Interviewer: What is the target?

Designer: It is an anti-sigma factor antagonist from Nonomuraea, possibly just one domain of it, and the binder is a nanobody. Every structure and outcome here is a prediction, with no binding measurements behind it.

Interviewer: The target sequence is: MSARRSAPLSSRAGSSPAVVRLYGEIDLNTGDAVRQLLMDAIDAGDSVVVVDLSRVTFCDAGGLGVLIAAQHRARRRGVSLVLSSPGPQMVRLLEITGLDRNLPLMR

The starting nanobody is: QVQLVESGGGLVQAGDSLRLSCAASGRTVTFSILGWFRQAPGKERERVASIIVIFDYTDYADSVKGRFTISRDNAKRTLYLQMNTLKPEDTAVYYCAAVDGRGNVYWGQGTQVTVSS

Modelled complex:
């Protein structure tokens, strides 16, 4: 398992960001656990979920599928899903697939 | 060791169609993500179309939606870009890109497409 969730930076009803910190490799092997972590964060009632990618060392097509699924659920729930601090390999994948257009990046 | 080679470029008139091909040669590698990019003179390279293979998930730049189609032939290990209703603004060098299961990115050398009015 290469994903963890941290406490929100601040909180008030429906406005505090939840931060989900992922690390290691996001692939088909880790994908179900990462998916569940992201879906739980999206469902938790925060209006913004920040996915911290600073410690992700590898992502493959399976990992991108998890992000695509999370984006679709966030849209249905009115939640802003924001990616933070992707490493160079992750940036290249986001650019090649066009996902950088649909998932706002935060530094 | 792995080489991507584009072909099918050329000079055509506005409204014409053209099909680009990208073939992989050398060491056998399974690609998980495939894409087409283009670069016009004086402009930054832009993504045209992409496919995430295991999900058959395709995406297109807004400027080409409805006119271009990305596809592939697994048996021939060939990626295609069908370009219909070409416009002068489609003039560019077109590159294919591929990503293997380990995250290595491979680029072709490019093929010129020139669309005259």
């Amino acid at each position: 398992m290469s994903a963890r969730r941290s406490a929100p930076l601040s909180s008030r009803a429906g406005s505090s960001p939840a931060v989900v910190r992922l690390y290691g490799e996001i692939d088909l092997n880790t994908g179900d656990a990462v998916r569940q972590l992201l879906m739980d964060a999206i469902d938790a009632g925060d209006s913004v979920v920040v996915v911290d990618l600073s410690r992700v060392t590898f992502c493959d097509a399976g990992g991108l599928g998890v992000l695509i699924a999370a984006q679709h659920r966030a849209r249905r729930r009115g939640v802003s899903l924001v990616l933070s601090s992707p490493g160079p390999q992750m940036v290249r994948l986001l650019e090649i697939t066009g996902l950088d257009r649909n998932l706002p990046l935060m530094r | 060791q792995v080489q991507l080679v584009e072909s099918g470029g050329g000079l055509v008139q506005a409204g014409d169609s053209l099909r680009l091909s990208c073939a992989a040669s050398g060491r056998t590698v399974t690609f998980s993500i495939l894409g087409w990019f283009r670069q016009a003179p004086g402009k930054e390279r832009e993504r045209v179309a992409s496919i995430i293979v295991i999900f058959d998930y395709t995406d297109y730049a807004d400027s080409v939606k409805g006119r271009f189609t990305i596809s592939r032939d697994n048996a021939k290990r060939t990626l295609y870009l069908q370009m219909n209703t070409l416009k002068p603004e489609d003039t560019a060098v077109y590159y294919c890109a591929a990503v293997d299961g380990r995250g290595n990115v491979y680029w072709g050398q490019g093929t010129q497409v020139t669309v005259s009015s």

Where do they meet?

Designer: Numbering sequentially along each chain, the site includes two helical stretches of the target, Ala61 to Ile68 and Gln89 to Thr97, with nearby residues such as Leu28, Phe58, Asp60 and Asn102. The nanobody uses its three CDR loops and some framework. Each round is compared with the reference, the best design so far.

Interviewer: What does Phe55→Ser do?

Designer: Phe55, in CDR2, lies against the target's Gly62 and Gly65. Its replacement is predicted to be harmful, and the complex cannot be placed reliably. Glycines leave a helix's backbone exposed, and a small polar serine probably covers it poorly.

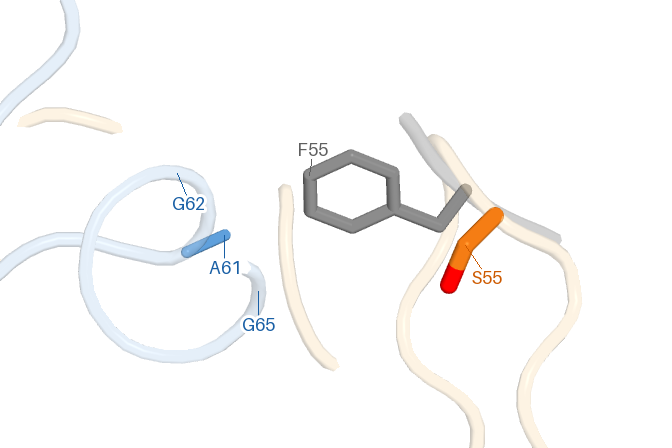
Phe55→Ser beside the target's Ala61, Gly62 and Gly65, with the old side chain gray, the new one orange and target residues blue. Only one of the repeated predictions is pictured each time, with dashes for its possible hydrogen bonds; the description keeps to bonds found in a majority of the models.

Interviewer: And Asp59→Trp?

Designer: This CDR2 aspartate forms a salt bridge with the target's Arg101. Tryptophan is predicted to be very harmful, leaving the binding geometry uncertain. Losing a small polar partner and adding bulk could both matter.

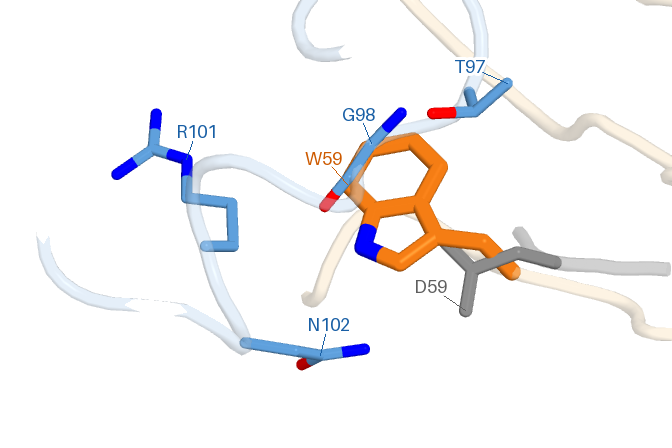
Asp59→Trp with the target's Thr97, Gly98, Arg101 and Asn102.

Interviewer: What about Ser32→Phe in CDR1?

Designer: Ser32 only grazes the target's Ala61. The prediction is strongly harmful, with no dependable arrangement of the two proteins. So light an original contact does not explain why.

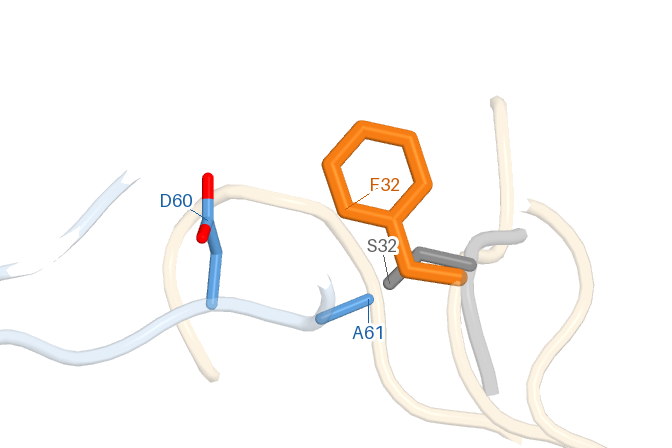
Ser32→Phe, laid onto the earlier design's pose, near the target's Asp60 and Ala61.

Interviewer: How does Ile52→Trp fare?

Designer: Ile52, in CDR2, nestles among the target's Ala61, Leu64 and Thr97. Tryptophan is predicted to be very harmful, and no trustworthy complex emerges. Isoleucine reaches both helical stretches, and a broad, rigid ring probably cannot fit the same space.

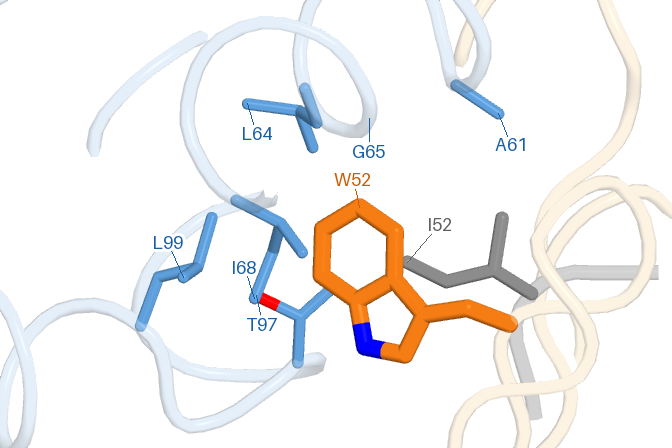
Ile52→Trp among target residues including Ala61, Leu64 and Thr97.

Interviewer: What happens with Tyr57→Val/Arg102→Trp?

Designer: Tyr57, in CDR2, rests on the target's Ile68, while Arg102, in CDR3, brushes the target's Phe58. Together they are predicted to be highly harmful, and the nanobody's placement becomes unclear. Valine may be too short to reach Ile68, but either replacement could be responsible.

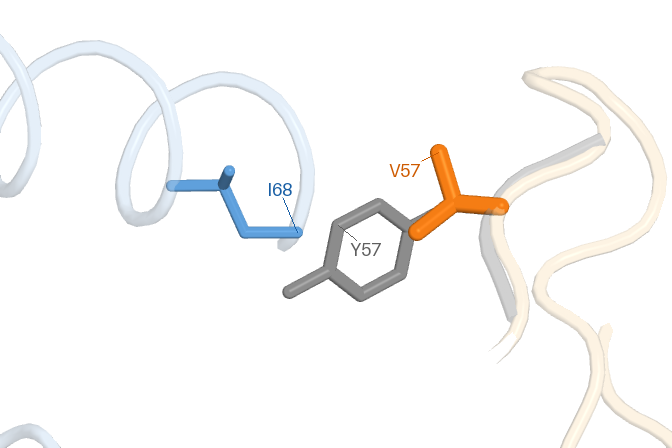
Tyr57→Val, laid onto the earlier design's pose, beside the target's Ile68.

Interviewer: And Phe55→Val/Gly101→Lys?

Designer: Phe55 covers the target's Gly62 and Gly65, and Gly101, in CDR3, lies at the edge of the target's Phe58 and Asp60. This pair is predicted to be helpful and becomes the reference. Val55 keeps contact with Gly65, perhaps supplying nonpolar cover that serine cannot. Lys101 only skims the same two residues as the glycine, although its charge may suit Asp60. The credit cannot be divided.

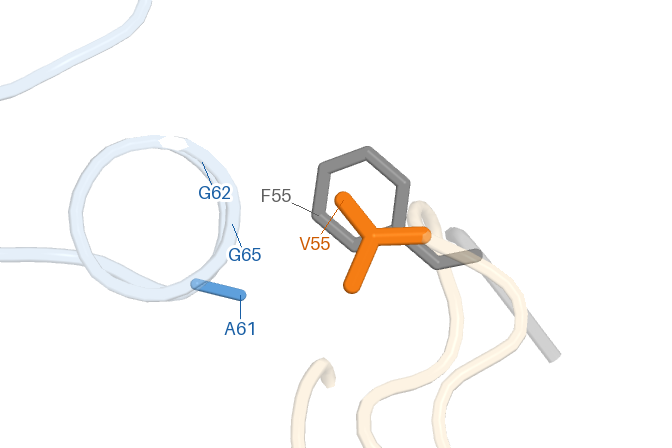
Phe55→Val beside the target's Ala61, Gly62 and Gly65.

Interviewer: What of Ser50→Arg/Tyr57→His?

Designer: Ser50, in CDR2, sits against the target's Thr97 and hydrogen-bonds to its backbone. Tyr57 now touches the target's Ile68 and Leu99 and hydrogen-bonds to its Asn102. The combination is predicted to be very harmful, with no reliable docking. Arginine may crowd a close backbone contact, and histidine lacks tyrosine's reach, but their effects are not separated.

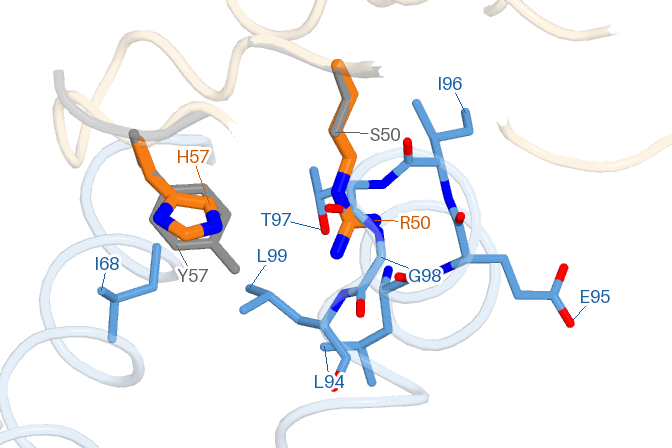
Ser50→Arg/Tyr57→His, laid onto the earlier design's pose, with target residues including Ile68, Thr97 and Leu99.

Interviewer: How about Asp59→Leu?

Designer: Asp59 still pairs with the target's Arg101. A strongly harmful effect is predicted, again without a settled complex. Leucine is much closer to aspartate in size than tryptophan is, which points to lost polarity more than bulk.

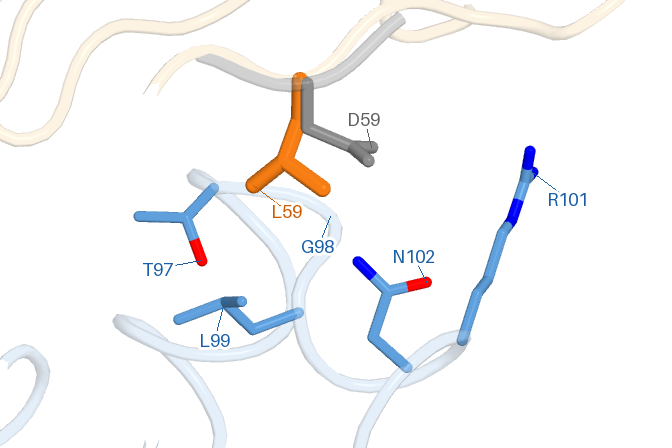
Asp59→Leu near the target's Thr97, Gly98, Leu99, Arg101 and Asn102.

Interviewer: And Tyr57→Arg by itself?

Designer: The tyrosine joins the target's Ile68, Leu99 and Asn102. Arginine is predicted to be very harmful, and its contacts cannot be read with confidence. It can donate hydrogen bonds, but a flexible, charged chain is probably a poor substitute for a ring on this hydrophobic patch.

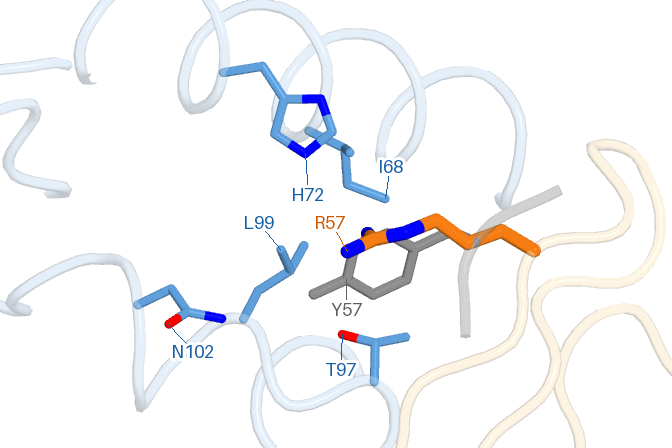
Tyr57→Arg with target residues including Ile68, Leu99 and Asn102.

Interviewer: What does Val99→Ala do?

Designer: Val99, in CDR3, leans on the target's Ile96. Shortening it is predicted to be harmful. Alanine loses that contact and only brushes the target's Leu93, so it probably leaves a hydrophobic space underfilled.

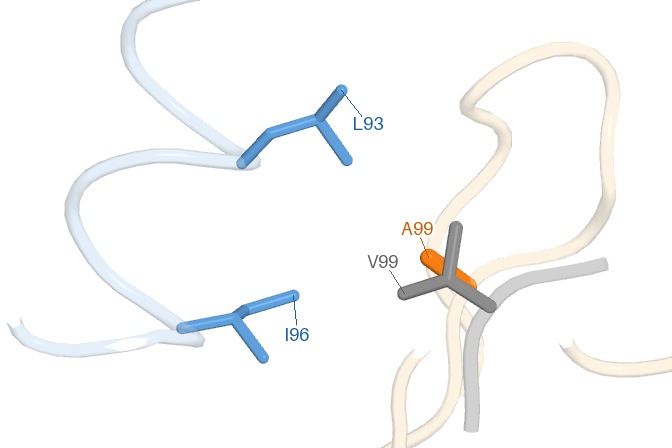
Val99→Ala beside the target's Leu93 and Ile96.

Interviewer: And Gly103→Asn?

Designer: This CDR3 glycine has just a faint contact with the target's Gln89. Asparagine is predicted to be helpful and joins the reference. It hydrogen-bonds to the backbone of the target's Cys59 and lies against its Asp60 and Leu93, while the nanobody's Ile33 gains contact with the target's Ala61. The amide plausibly anchors CDR3 to an available backbone group.

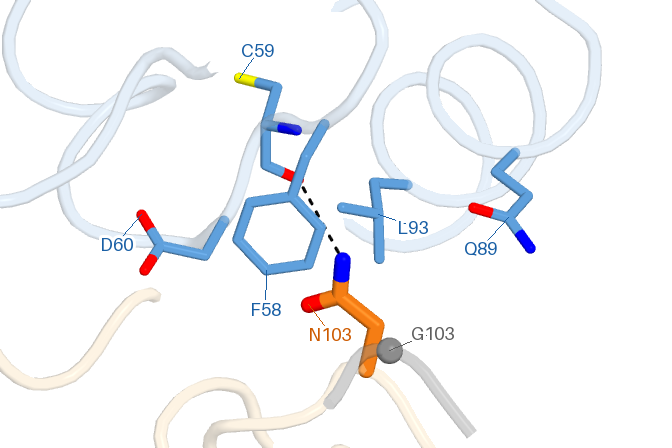
Gly103→Asn with the target's Phe58, Cys59, Asp60, Gln89 and Leu93.

Interviewer: What about Asp59→Pro?

Designer: In this reference, Asp59 hydrogen-bonds to the target's Asn102. Proline is predicted to be very harmful. It makes only glancing contact with the target's Thr97 and Asn102; the nanobody's Arg47 also loses the target's Ile96, and Ile52 loses the target's Leu64. Like tryptophan and leucine, proline cannot reproduce aspartate's polar contacts, and it may distort the backbone too.

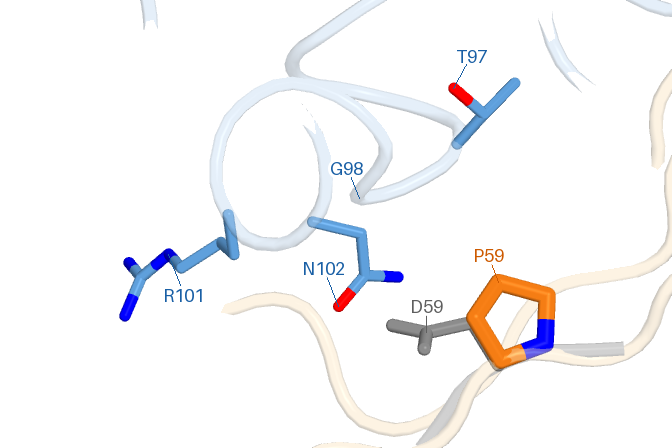
Asp59→Pro near the target's Thr97, Gly98, Arg101 and Asn102.

Interviewer: How does Ile54→Leu/Asn103→Ile come out?

Designer: Ile54, in CDR2, contacts the target's Leu28 and Ala61, and Asn103 bonds to the target's Cys59 backbone while touching Asp60 and Leu93. The pair is predicted to be harmful. Leu54 sits more loosely, and Ile33 loses the target's Ala61. Ile103 meets the target's Phe58, Asp60, Gln89 and Leu93 but cannot make the side-chain hydrogen bond. Its wider contact apparently fails to offset these losses, though neither replacement can be blamed alone.

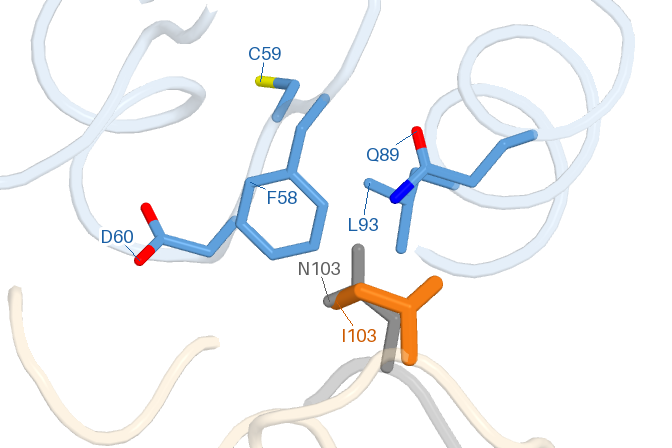
Asn103→Ile with the target's Phe58, Cys59, Asp60, Gln89 and Leu93.

Interviewer: And Ser32→Trp/Ser50→Thr?

Designer: Ser32 is just within reach of the target's Ala61, and Ser50 bonds to the target's Thr97 backbone. These are predicted to be harmless, about level with the reference, which stays. Trp32 settles against the target's Asp60 and Ala61, while Thr50 still touches Thr97 but bonds to the backbone of the target's Ile96. Meanwhile Arg47 loses Ile96, and the nanobody's Asp59 loses its hydrogen bond. Gains and losses may cancel. Since tryptophan is accommodated here, size alone seems not to explain the phenylalanine result.

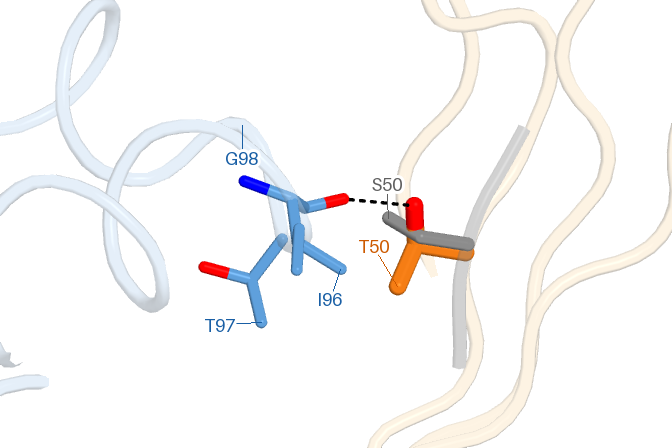
Ser50→Thr beside the target's Ile96, Thr97 and Gly98.

Interviewer: What does Asp56→Asn do?

Designer: Asp56, in CDR2, has no consistent contact with the target. The replacement is predicted to be helpful and is carried forward. Asparagine makes no lasting contact either, so the interface offers no explanation. An effect on loop shape or overall charge is possible.

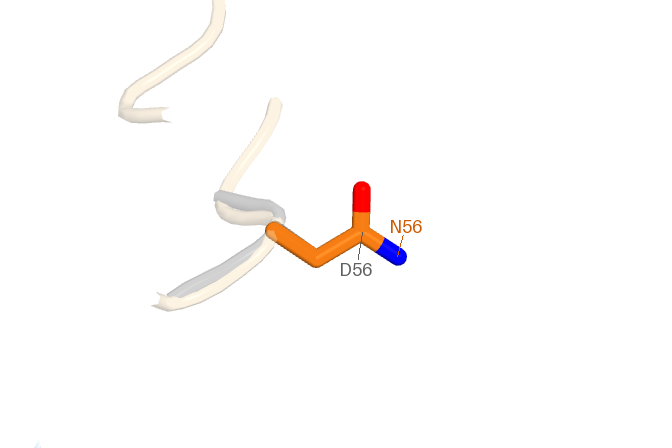
Asp56→Asn, with no target residue close enough to be drawn.

Interviewer: And Val99→Ile?

Designer: Val99 still rests against the target's Ile96. Isoleucine is predicted to be very harmful. Yet it touches both Leu93 and Ile96 on the target, and the nanobody's Asp62 gains a salt bridge with the target's Arg101. Those contacts do not account for the result. Taken with alanine, it suggests a space that suits valine's size closely.

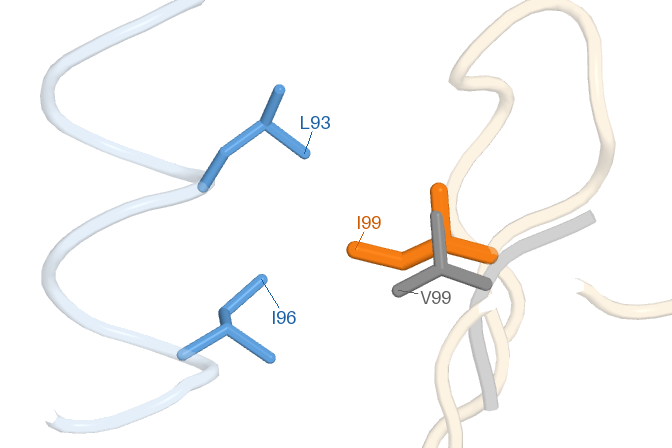
Val99→Ile beside the target's Leu93 and Ile96.

Interviewer: Which design is best overall?

Designer: The one carrying Phe55→Val/Asp56→Asn/Gly101→Lys/Gly103→Asn. It is predicted to be far better than the start, with moderate confidence in its interface. Its sequence is: QVQLVESGGGLVQAGDSLRLSCAASGRTVTFSILGWFRQAPGKERERVASIIVIVNYTDYADSVKGRFTISRDNAKRTLYLQMNTLKPEDTAVYYCAAVDKRNNVYWGQGTQVTVSS

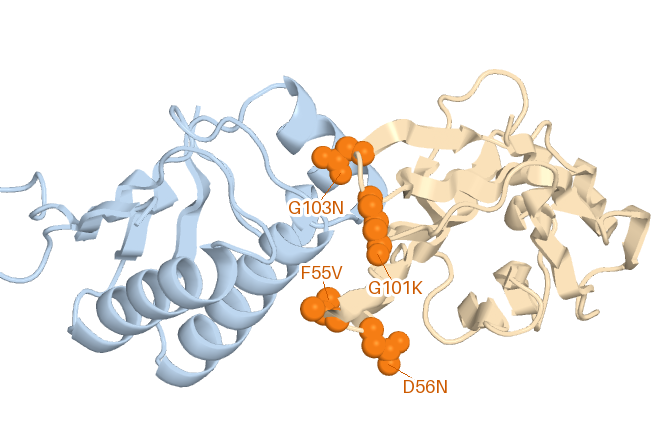
The whole final complex, with the target pale blue, the nanobody pale orange and the side chains that differ from the start as orange spheres.

Interviewer: What does this target want from a binder?

Designer: The predictions favor closely fitted hydrophobic side chains against its helices. On the nanobody, that means Ile52 between the target's Ala61, Leu64 and Thr97, Ile54 by Leu28 and Ala61, Val55 over Gly65, and Val99 against Ile96. The nanobody's Ile33, Phe37, Arg47 and Val105 also line the interface, though they go unvaried.

They also favor precise polar contacts: a small hydroxyl side chain at position 50 for the target's backbone near Thr97, Asn103 for its Cys59 backbone, and Asp59 facing its Arg101 and Asn102. Tyr57 does both jobs, covering the target's Ile68 and Leu99 while bonding to its Asn102. Asn56 is favored for unclear reasons, and Lys101 is supported only together with Val55.

They argue against tryptophan at nanobody position 52, serine at 55, arginine at 57, nonpolar residues at 59, and either shrinking or enlarging Val99. Phenylalanine at 32 is also disfavored. Throughout, fit and chemistry appear to matter more than simply touching more of the target.